How does a small helical protein hold on to a surface that is part grease and part charge? The site in question belongs to a bacterial dinitrogenase iron-molybdenum cofactor biosynthesis domain-containing protein, and it mixes methionines and aromatic rings with glutamates, an arginine and a histidine. A binder has to cover the nonpolar parts while leaving the polar groups in reach of water or a partner.

The target sequence is: MFKSLFIIMAPDGDPSKHRATITTDKAEVTAVFIEMMNFDQAVDVAKDMVQKQGVQSVYLCAGFTHQAVARIASAVGGRAAVQVARGDVPSTMLAGEILTKEGWFEEEG

The starting design, a 70-residue minibinder, is: SGEIEAIKQEMYPDMKRFAERYGLEEYYEPFYEAMENGDMQALEQVFDDSGSMMMQKSAPYMRRMMEAAQ

The predicted pose of the binder on its target:
């Protein structure tokens, strides 16, 4: 069984609530939301899933900084692969416009 | 143009607040310098290093500047 973890973020993300697992005979992927830019949550999720759930591969969404990727790779200590998505410029620009329209960057105030 | 400069002056304070909010302060000065110098390679590096977050936040401003240049 190949077990993987996909960490994504949203302004209202909560890793204790917002997760889902899809399983086949050969593979299992768990998607987990963190609060946007809360990389402490990402480190905790990755460590827990690798250590306790046997996750072998961690995918990080494009919002992860290179420094955050390095923190997670260090925390799992080579027990799992750690990779990060990057999008092309046209799609990333479109995504930014969409997220702005959806209010993802608004301050609560 | 004057319109492009006006958009930049709106964008910069908003980008600075965004960077401060999300712990991206180290990317703000390189972003500002790249924009002022027209240094697209430097801008691309900032966007990659910051996990595309600076790019995504700036996207509506960038579209407005592209439209103003037409």
């Amino acid at each position: 069984m190949f077990k993987s973890l996909f960490i994504i973020m949203a302004p209202d993300g909560d890793p204790s609530k917002h997760r889902a697992t899809i399983t086949t005979d050969k593979a299992e992927v768990t998607a987990v939301f963190i609060e946007m830019m809360n990389f402490d949550q990402a480190v905790d999720v990755a460590k827990d899933m690798v250590q306790k759930q046997g996750v072998q591969s961690v995918y990080l969404c494009a919002g992860f900084t290179h420094q955050a990727v390095a923190r997670i790779a260090s925390a799992v200590g080579g027990r799992a692969a750690v990779q990060v998505a990057r999008g092309d410029v046209p799609s990333t620009m479109l995504a930014g416009e969409i997220l702005t329209k959806e209010g993802w960057f608004e301050e609560e105030g | 143009s004057g319109e492009i400069e006006a958009i930049k002056q709106e964008m910069y304070p908003d980008m600075k607040r965004f960077a401060e909010r999300y712990g991206l302060e180290e990317y703000y000065e390189p972003f500002y310098e790249a924009m002022e110098n027209g240094d697209m390679q430097a801008l691309e590096q900032v966007f990659d290093d910051s996990g595309s977050m600076m790019m995504q936040k700036s996207a509506p401003y960038m579209r407005r500047m592209m439209e103003a240049a037409q």

Every structure here is a prediction, and every binding outcome is computed from those structures, with nothing measured. Each variant adds one or two mutations to the current lead, which at first is the starting design.

## Lysine at 60

What happens with P60K, in the binder's fourth helix? Computed binding goes down. The proline rests against the target's T100, whereas the lysine only grazes T100 and E97 and forms no salt bridge. A compact ring probably covers this spot better than a long, flexible chain.

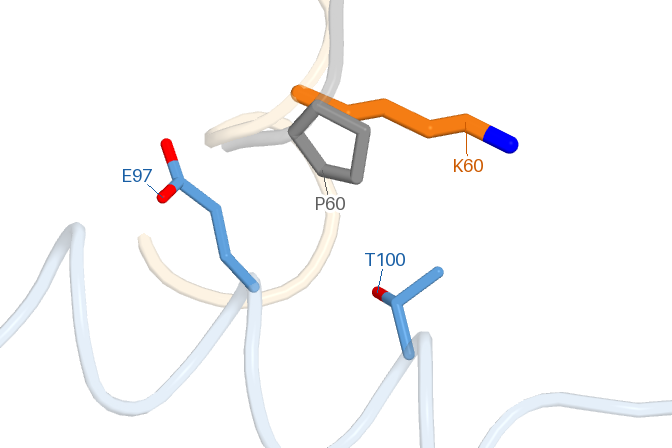
P60K beside target E97 and T100, with the old side chain in gray, the new one in orange and target residues in blue. The close-ups each come from a single predicted structure, whose polar contacts are dashed; only those that persist from model to model count as bonds in the text.

## Arginine at 59

How does the neighboring mutation A59R fare? Predicted affinity decreases sharply. The alanine lies against the target's M93 and G96. Arginine keeps M93 and forms a salt bridge with E97, but gives up G96.

Elsewhere, binder R21 loses its hydrogen bond to the backbone of target F105, binder D48 its salt bridge with target R86, and binder M55 its contact with target M93. Such scattered losses suggest that fitting in the larger side chain shifts the whole binder.

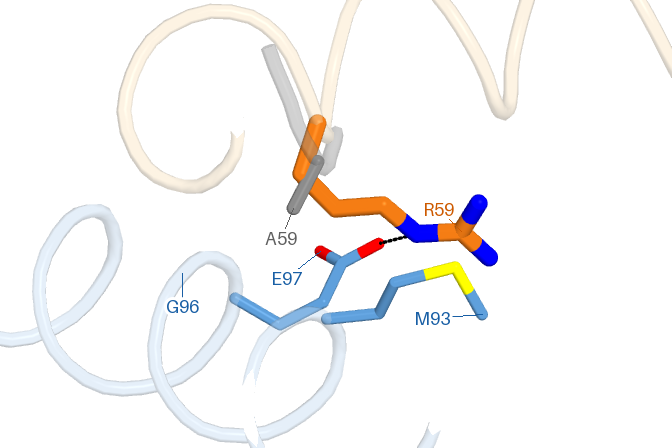
A59R with target M93, G96 and E97.

## Lysine at 51

What does G51K do in the loop before the fourth helix? It brings a large predicted loss. The glycine sits lightly against the target's A62 to T65 loop and R86, and with lysine there the model cannot place the binder reliably. There may be no room for a side chain, or the turn may need glycine's unusual backbone freedom.

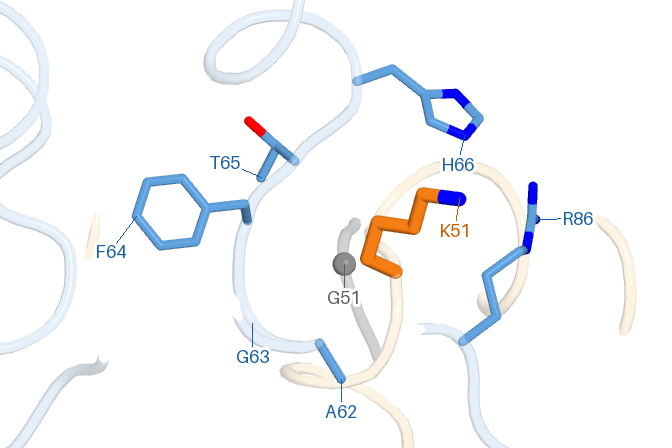
G51K with target A62, G63, F64, T65, H66 and R86.

## Asparagine at 49, phenylalanine at 57

What comes of pairing D49N with K57F? This variant is expected to be a stronger binder, and it becomes the current lead. In the third helix, D49 only brushes the target's T65 and H66, while N49 makes a backbone-to-backbone hydrogen bond with H66. In the fourth, phenylalanine takes over lysine's contact with target F105. Binder S52 also settles against target A62 and hydrogen-bonds to the backbones of A62 and G63.

Removing a charge may let the binder approach the target's loop, and an aromatic ring is a natural partner for F105. Neither mutation is tested alone, so the credit cannot be divided.

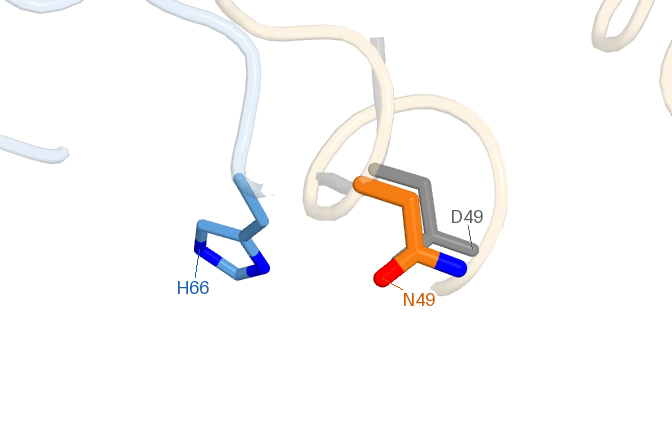
D49N with target H66.

## Glutamate at 17, phenylalanine at 51

Where do R17E and G51F take the new lead? Computed binding goes down steeply, and no dependable pose emerges. R17E, in the first helix, turns the salt-bridge partner of target E107 into a like charge, while G51F puts a ring where glycine skims the target's loop. Either could be responsible, although the result agrees with G51K in suggesting that position 51 resists large side chains.

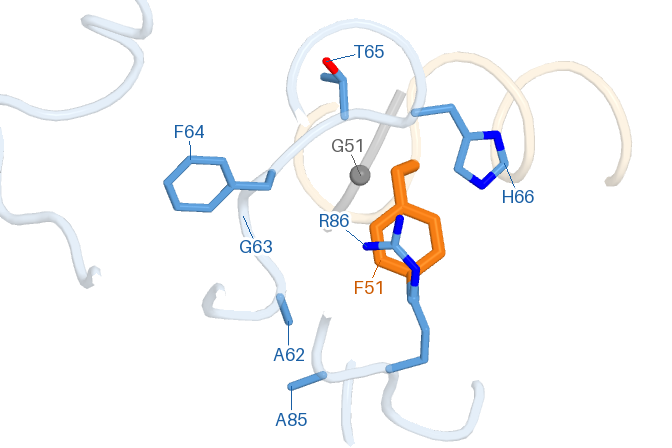
G51F with target A62, G63, F64, T65, H66, A85 and R86.

## Glutamate at 48

Does D48E, one carbon longer, make a difference? Predicted affinity is about the same, and the lead stays. Both acids, in the third helix, form a salt bridge and a backbone hydrogen bond with target R86. Glutamate also lies against R86 and H66 and hydrogen-bonds to H66, and binder N49 adds its own bond to that histidine. The contacts do not explain why these extras yield no gain.

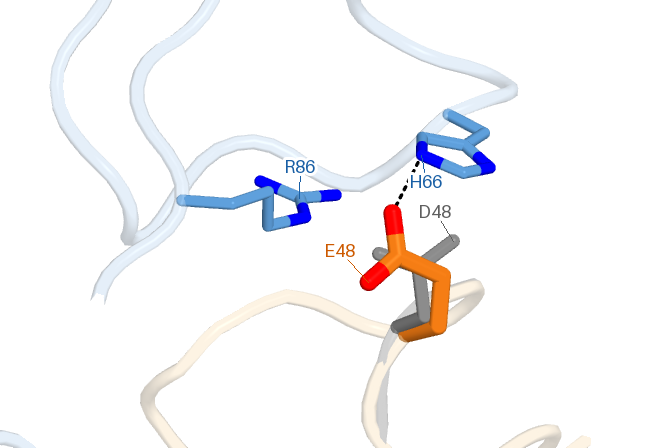
D48E with target H66 and R86.

## Phenylalanine at 26, glutamine at 62

How do E26F and M62Q work out together? The pair gives a predicted loss. In the second helix, E26 hydrogen-bonds to target Q67, but phenylalanine finds no lasting partner. In the fourth, glutamine still touches target M93, though it is a more polar neighbor than methionine.

Other contacts reshuffle: binder E25 takes over Q67, R21 replaces R17 in the salt bridge to target E107, binder E44 meets target V89, and P60 leaves target E97. The loss cannot be assigned to one mutation.

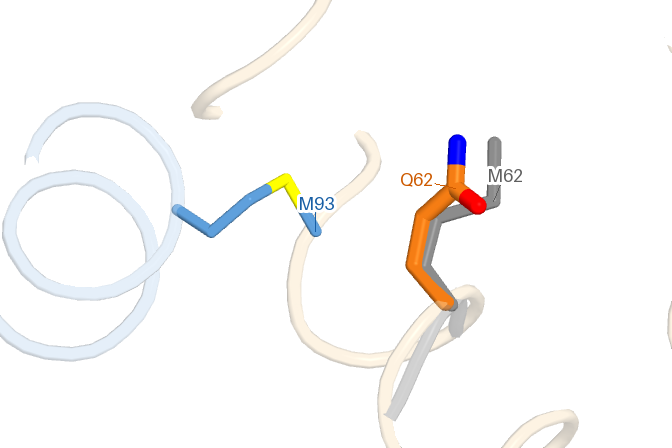
M62Q with target M93.

## Glutamine at 26

What about E26Q on its own? Computed binding is essentially unchanged, so the mutation is not kept. Glutamine makes the same hydrogen bond to target Q67 as glutamate, which suggests that the negative charge is dispensable here.

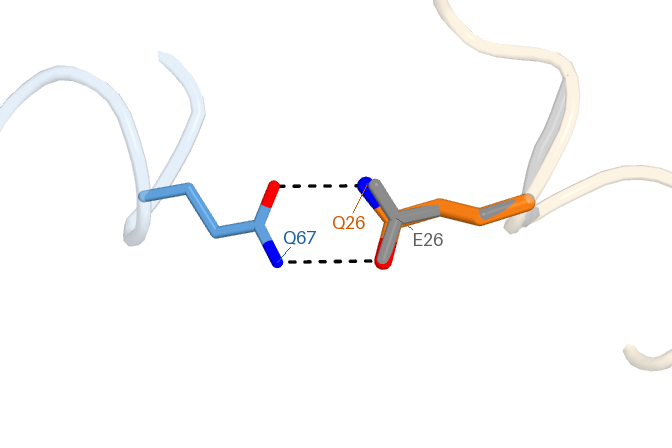
E26Q with target Q67.

## Lysine at 55

What follows from M55K in the fourth helix? The variant is expected to be a much weaker binder. Lysine touches the same target residues as methionine, V89, T92 and M93, and binder N49 even gains a hydrogen bond to target H66. The likely cost is chemical: a charged group on this largely nonpolar patch loses water and gets no counter-charge in return.

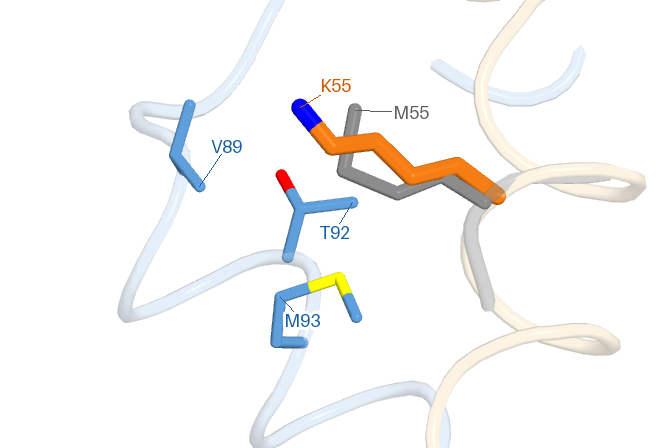
M55K with target V89, T92 and M93.

## Arginine at 24, tyrosine at 63

What is the effect of L24R with R63Y? Predicted affinity decreases greatly, and the binder's position becomes uncertain. In the lead, L24 of the second helix leans on target M37, and R63 of the fourth forms a salt bridge with target E97. The variant puts a charge at the nonpolar contact and removes one from the ion pair. Both are plausible causes, and the model cannot separate them.

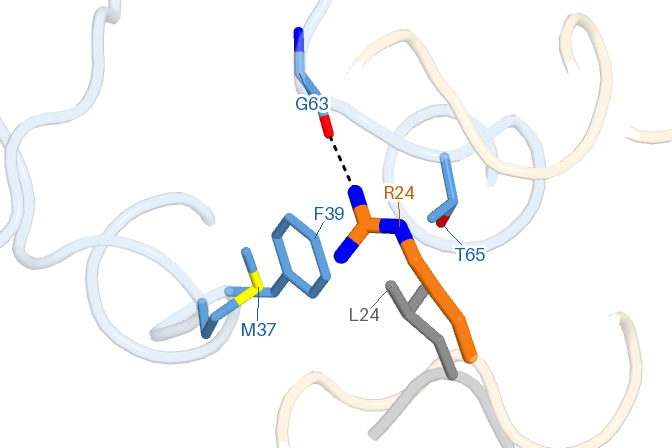
L24R with target M37, F39, G63 and T65.

## Phenylalanine at 53

How does the fourth helix respond to M53F? Computed binding goes up, and this variant becomes the current lead. The methionine touches the target's M9, M36, M37 and F105. Phenylalanine keeps them all and extends to G63, L99 and W104, so its broad ring appears to fill a hydrophobic pocket more completely.

Binder N49 also gains a hydrogen bond to target H66. That bond appears with D48E and M55K too, without a predicted gain, making the pocket the likelier explanation.

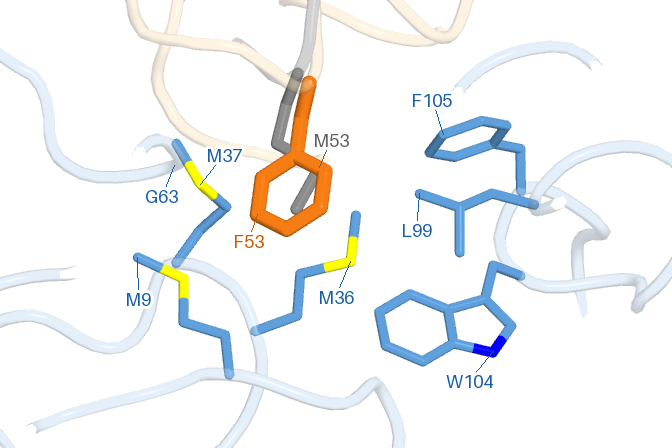
M53F with target M9, M36, M37, G63, L99, W104 and F105.

## Histidine at 24

What does L24H bring? The variant is expected to be a weaker binder. Histidine keeps leucine's contact with target M37, which binder F18 now touches as well, and binder D48 gains hydrogen bonds to target H66 as N49 loses one. The polar ring is probably a poorer match for methionine than leucine is.

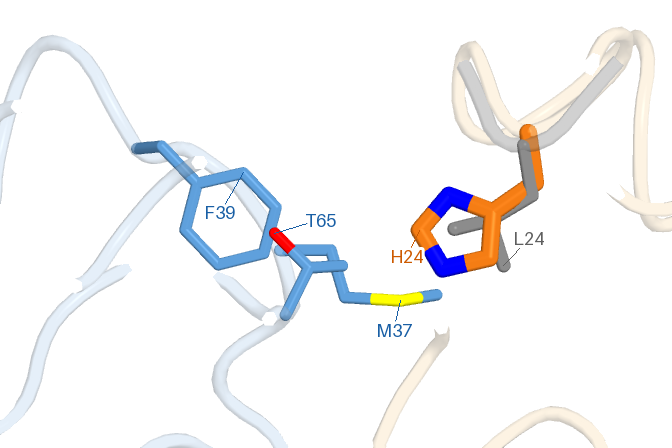
L24H with target M37, F39 and T65.

## Leucine at 53

How does F53L compare? Predicted affinity decreases. Leucine retains the target's M37 and F105 but loses M9, M36, G63, L99 and W104, and binder N49 drops a hydrogen bond to target H66. Being hydrophobic does not seem enough here, since the shorter, branched side chain leaves much of the pocket untouched.

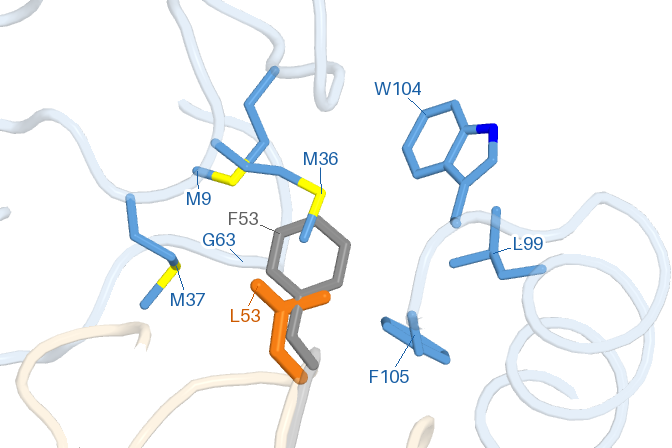
F53L with target M9, M36, M37, G63, L99, W104 and F105.

## Threonine at 26, leucine at 52

What happens when E26T joins S52L? The result is a large predicted loss. E26 only grazes target Q67 in this lead, and threonine makes no steady contact. At the start of the fourth helix, leucine keeps serine's backbone bond and contact with target A62 and adds T92, but loses the hydrogen bond to the backbone of G63. Binder F53 also parts from target L99 and W104.

Leucine's bulk may lift the neighboring ring out of its pocket, though E26T could contribute too.

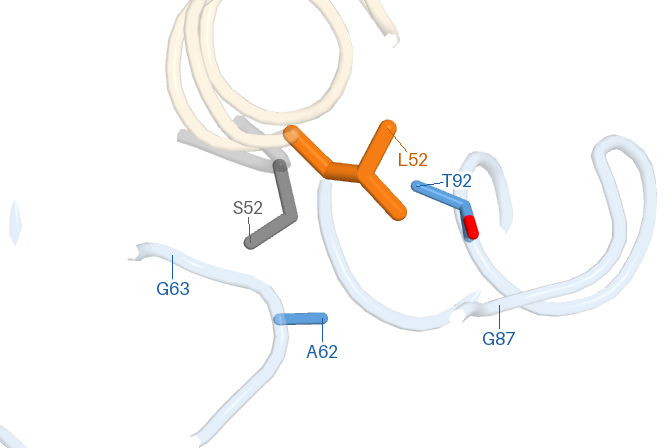
S52L with target A62, G63, G87 and T92.

## Aspartate at 24

And what of L24D? Computed binding goes down a long way. Where leucine sits firmly against target M37, aspartate makes only glancing contact with M37 and T65. Short and charged, it probably sacrifices nonpolar cover without gaining a polar partner.

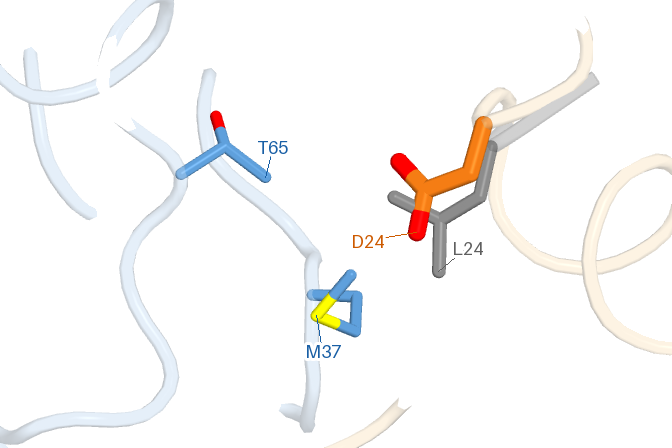
L24D with target M37 and T65.

## Tryptophan at 18, isoleucine at 24

How do two conservative mutations, F18W and L24I, perform? Together they give a predicted loss. In the first helix, F18 touches the target's M36 and F105, whereas tryptophan keeps only F105. Isoleucine still meets target M37. The missing M36 contact is one possible cause, and isoleucine's different branching is another.

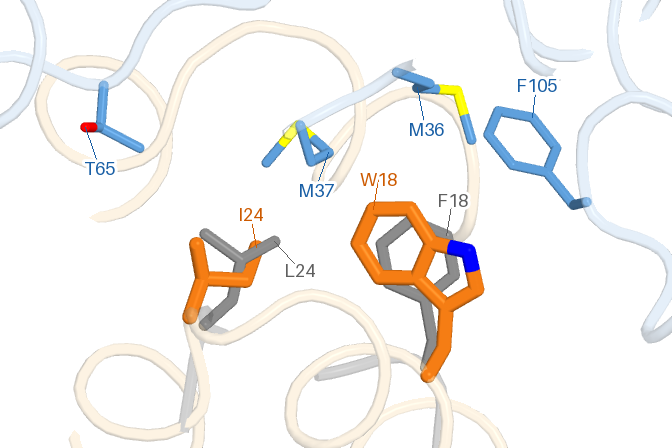
L24I and F18W with target M36, M37, T65 and F105.

## Lysine at 21, arginine at 60

What do R21K and P60R do in combination? Predicted affinity decreases markedly, and the model settles on no trustworthy arrangement. In the lead, R21 of the first helix hydrogen-bonds to the backbone of target E106 and lies along E107, while P60 rests on target E97 and T100. Lysine may not reproduce arginine's bonding geometry, and P60R echoes the long, positive side chain of P60K. Their separate effects remain unknown.

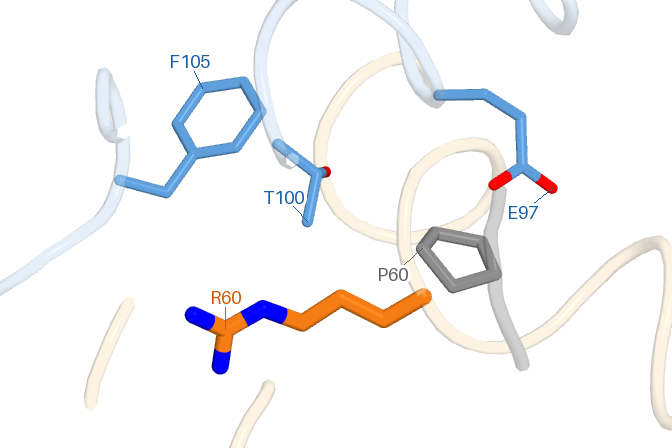
P60R, with the variant laid onto the earlier design's pose, beside target E97, T100 and F105.

## What the target wants

The best design carries D49N, M53F and K57F. It has a confidently modelled interface and is expected to be a much stronger binder than the starting design.

Its sequence is: SGEIEAIKQEMYPDMKRFAERYGLEEYYEPFYEAMENGDMQALEQVFDNSGSFMMQFSAPYMRRMMEAAQ

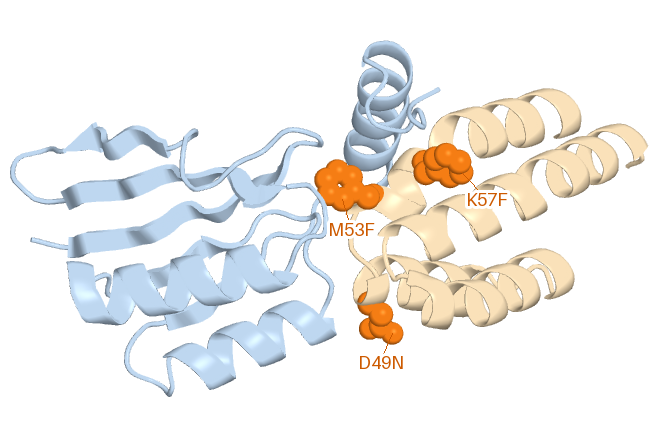
The final complex, with the target in pale blue, the binder in pale orange and the side chains that differ from the start as orange spheres.

The predictions favor a nonpolar center built around the binder's fourth helix. Position 53 does best with phenylalanine, ahead of methionine and leucine, in the pocket lined by target M9, M36, M37, L99, W104 and F105. Methionine at 55 suits target V89, T92 and M93, compact residues at 59 and 60 suit the target helix beyond them, and leucine at 24 suits target M37. Binder F18, F57 and M62 add nonpolar cover, though none is tested alone.

Along the target's A62 to H66 loop, the predictions favor a close approach, with glycine at 51 and hydrogen bonds from binder N49 and S52. Around the edge, either acid at 48 pairs with target R86, and glutamate or glutamine serves at 26. Binder R21 and R63, which meet target E106 and E97, are prudent to keep, although the evidence comes only from double mutations.

The changes to avoid are large side chains at 51, 59 and probably 52, long positive ones at 60, and charged or polar groups on the nonpolar contacts at 24 and 55. In these models, an extra hydrogen bond or salt bridge does not make up for a poorer fit.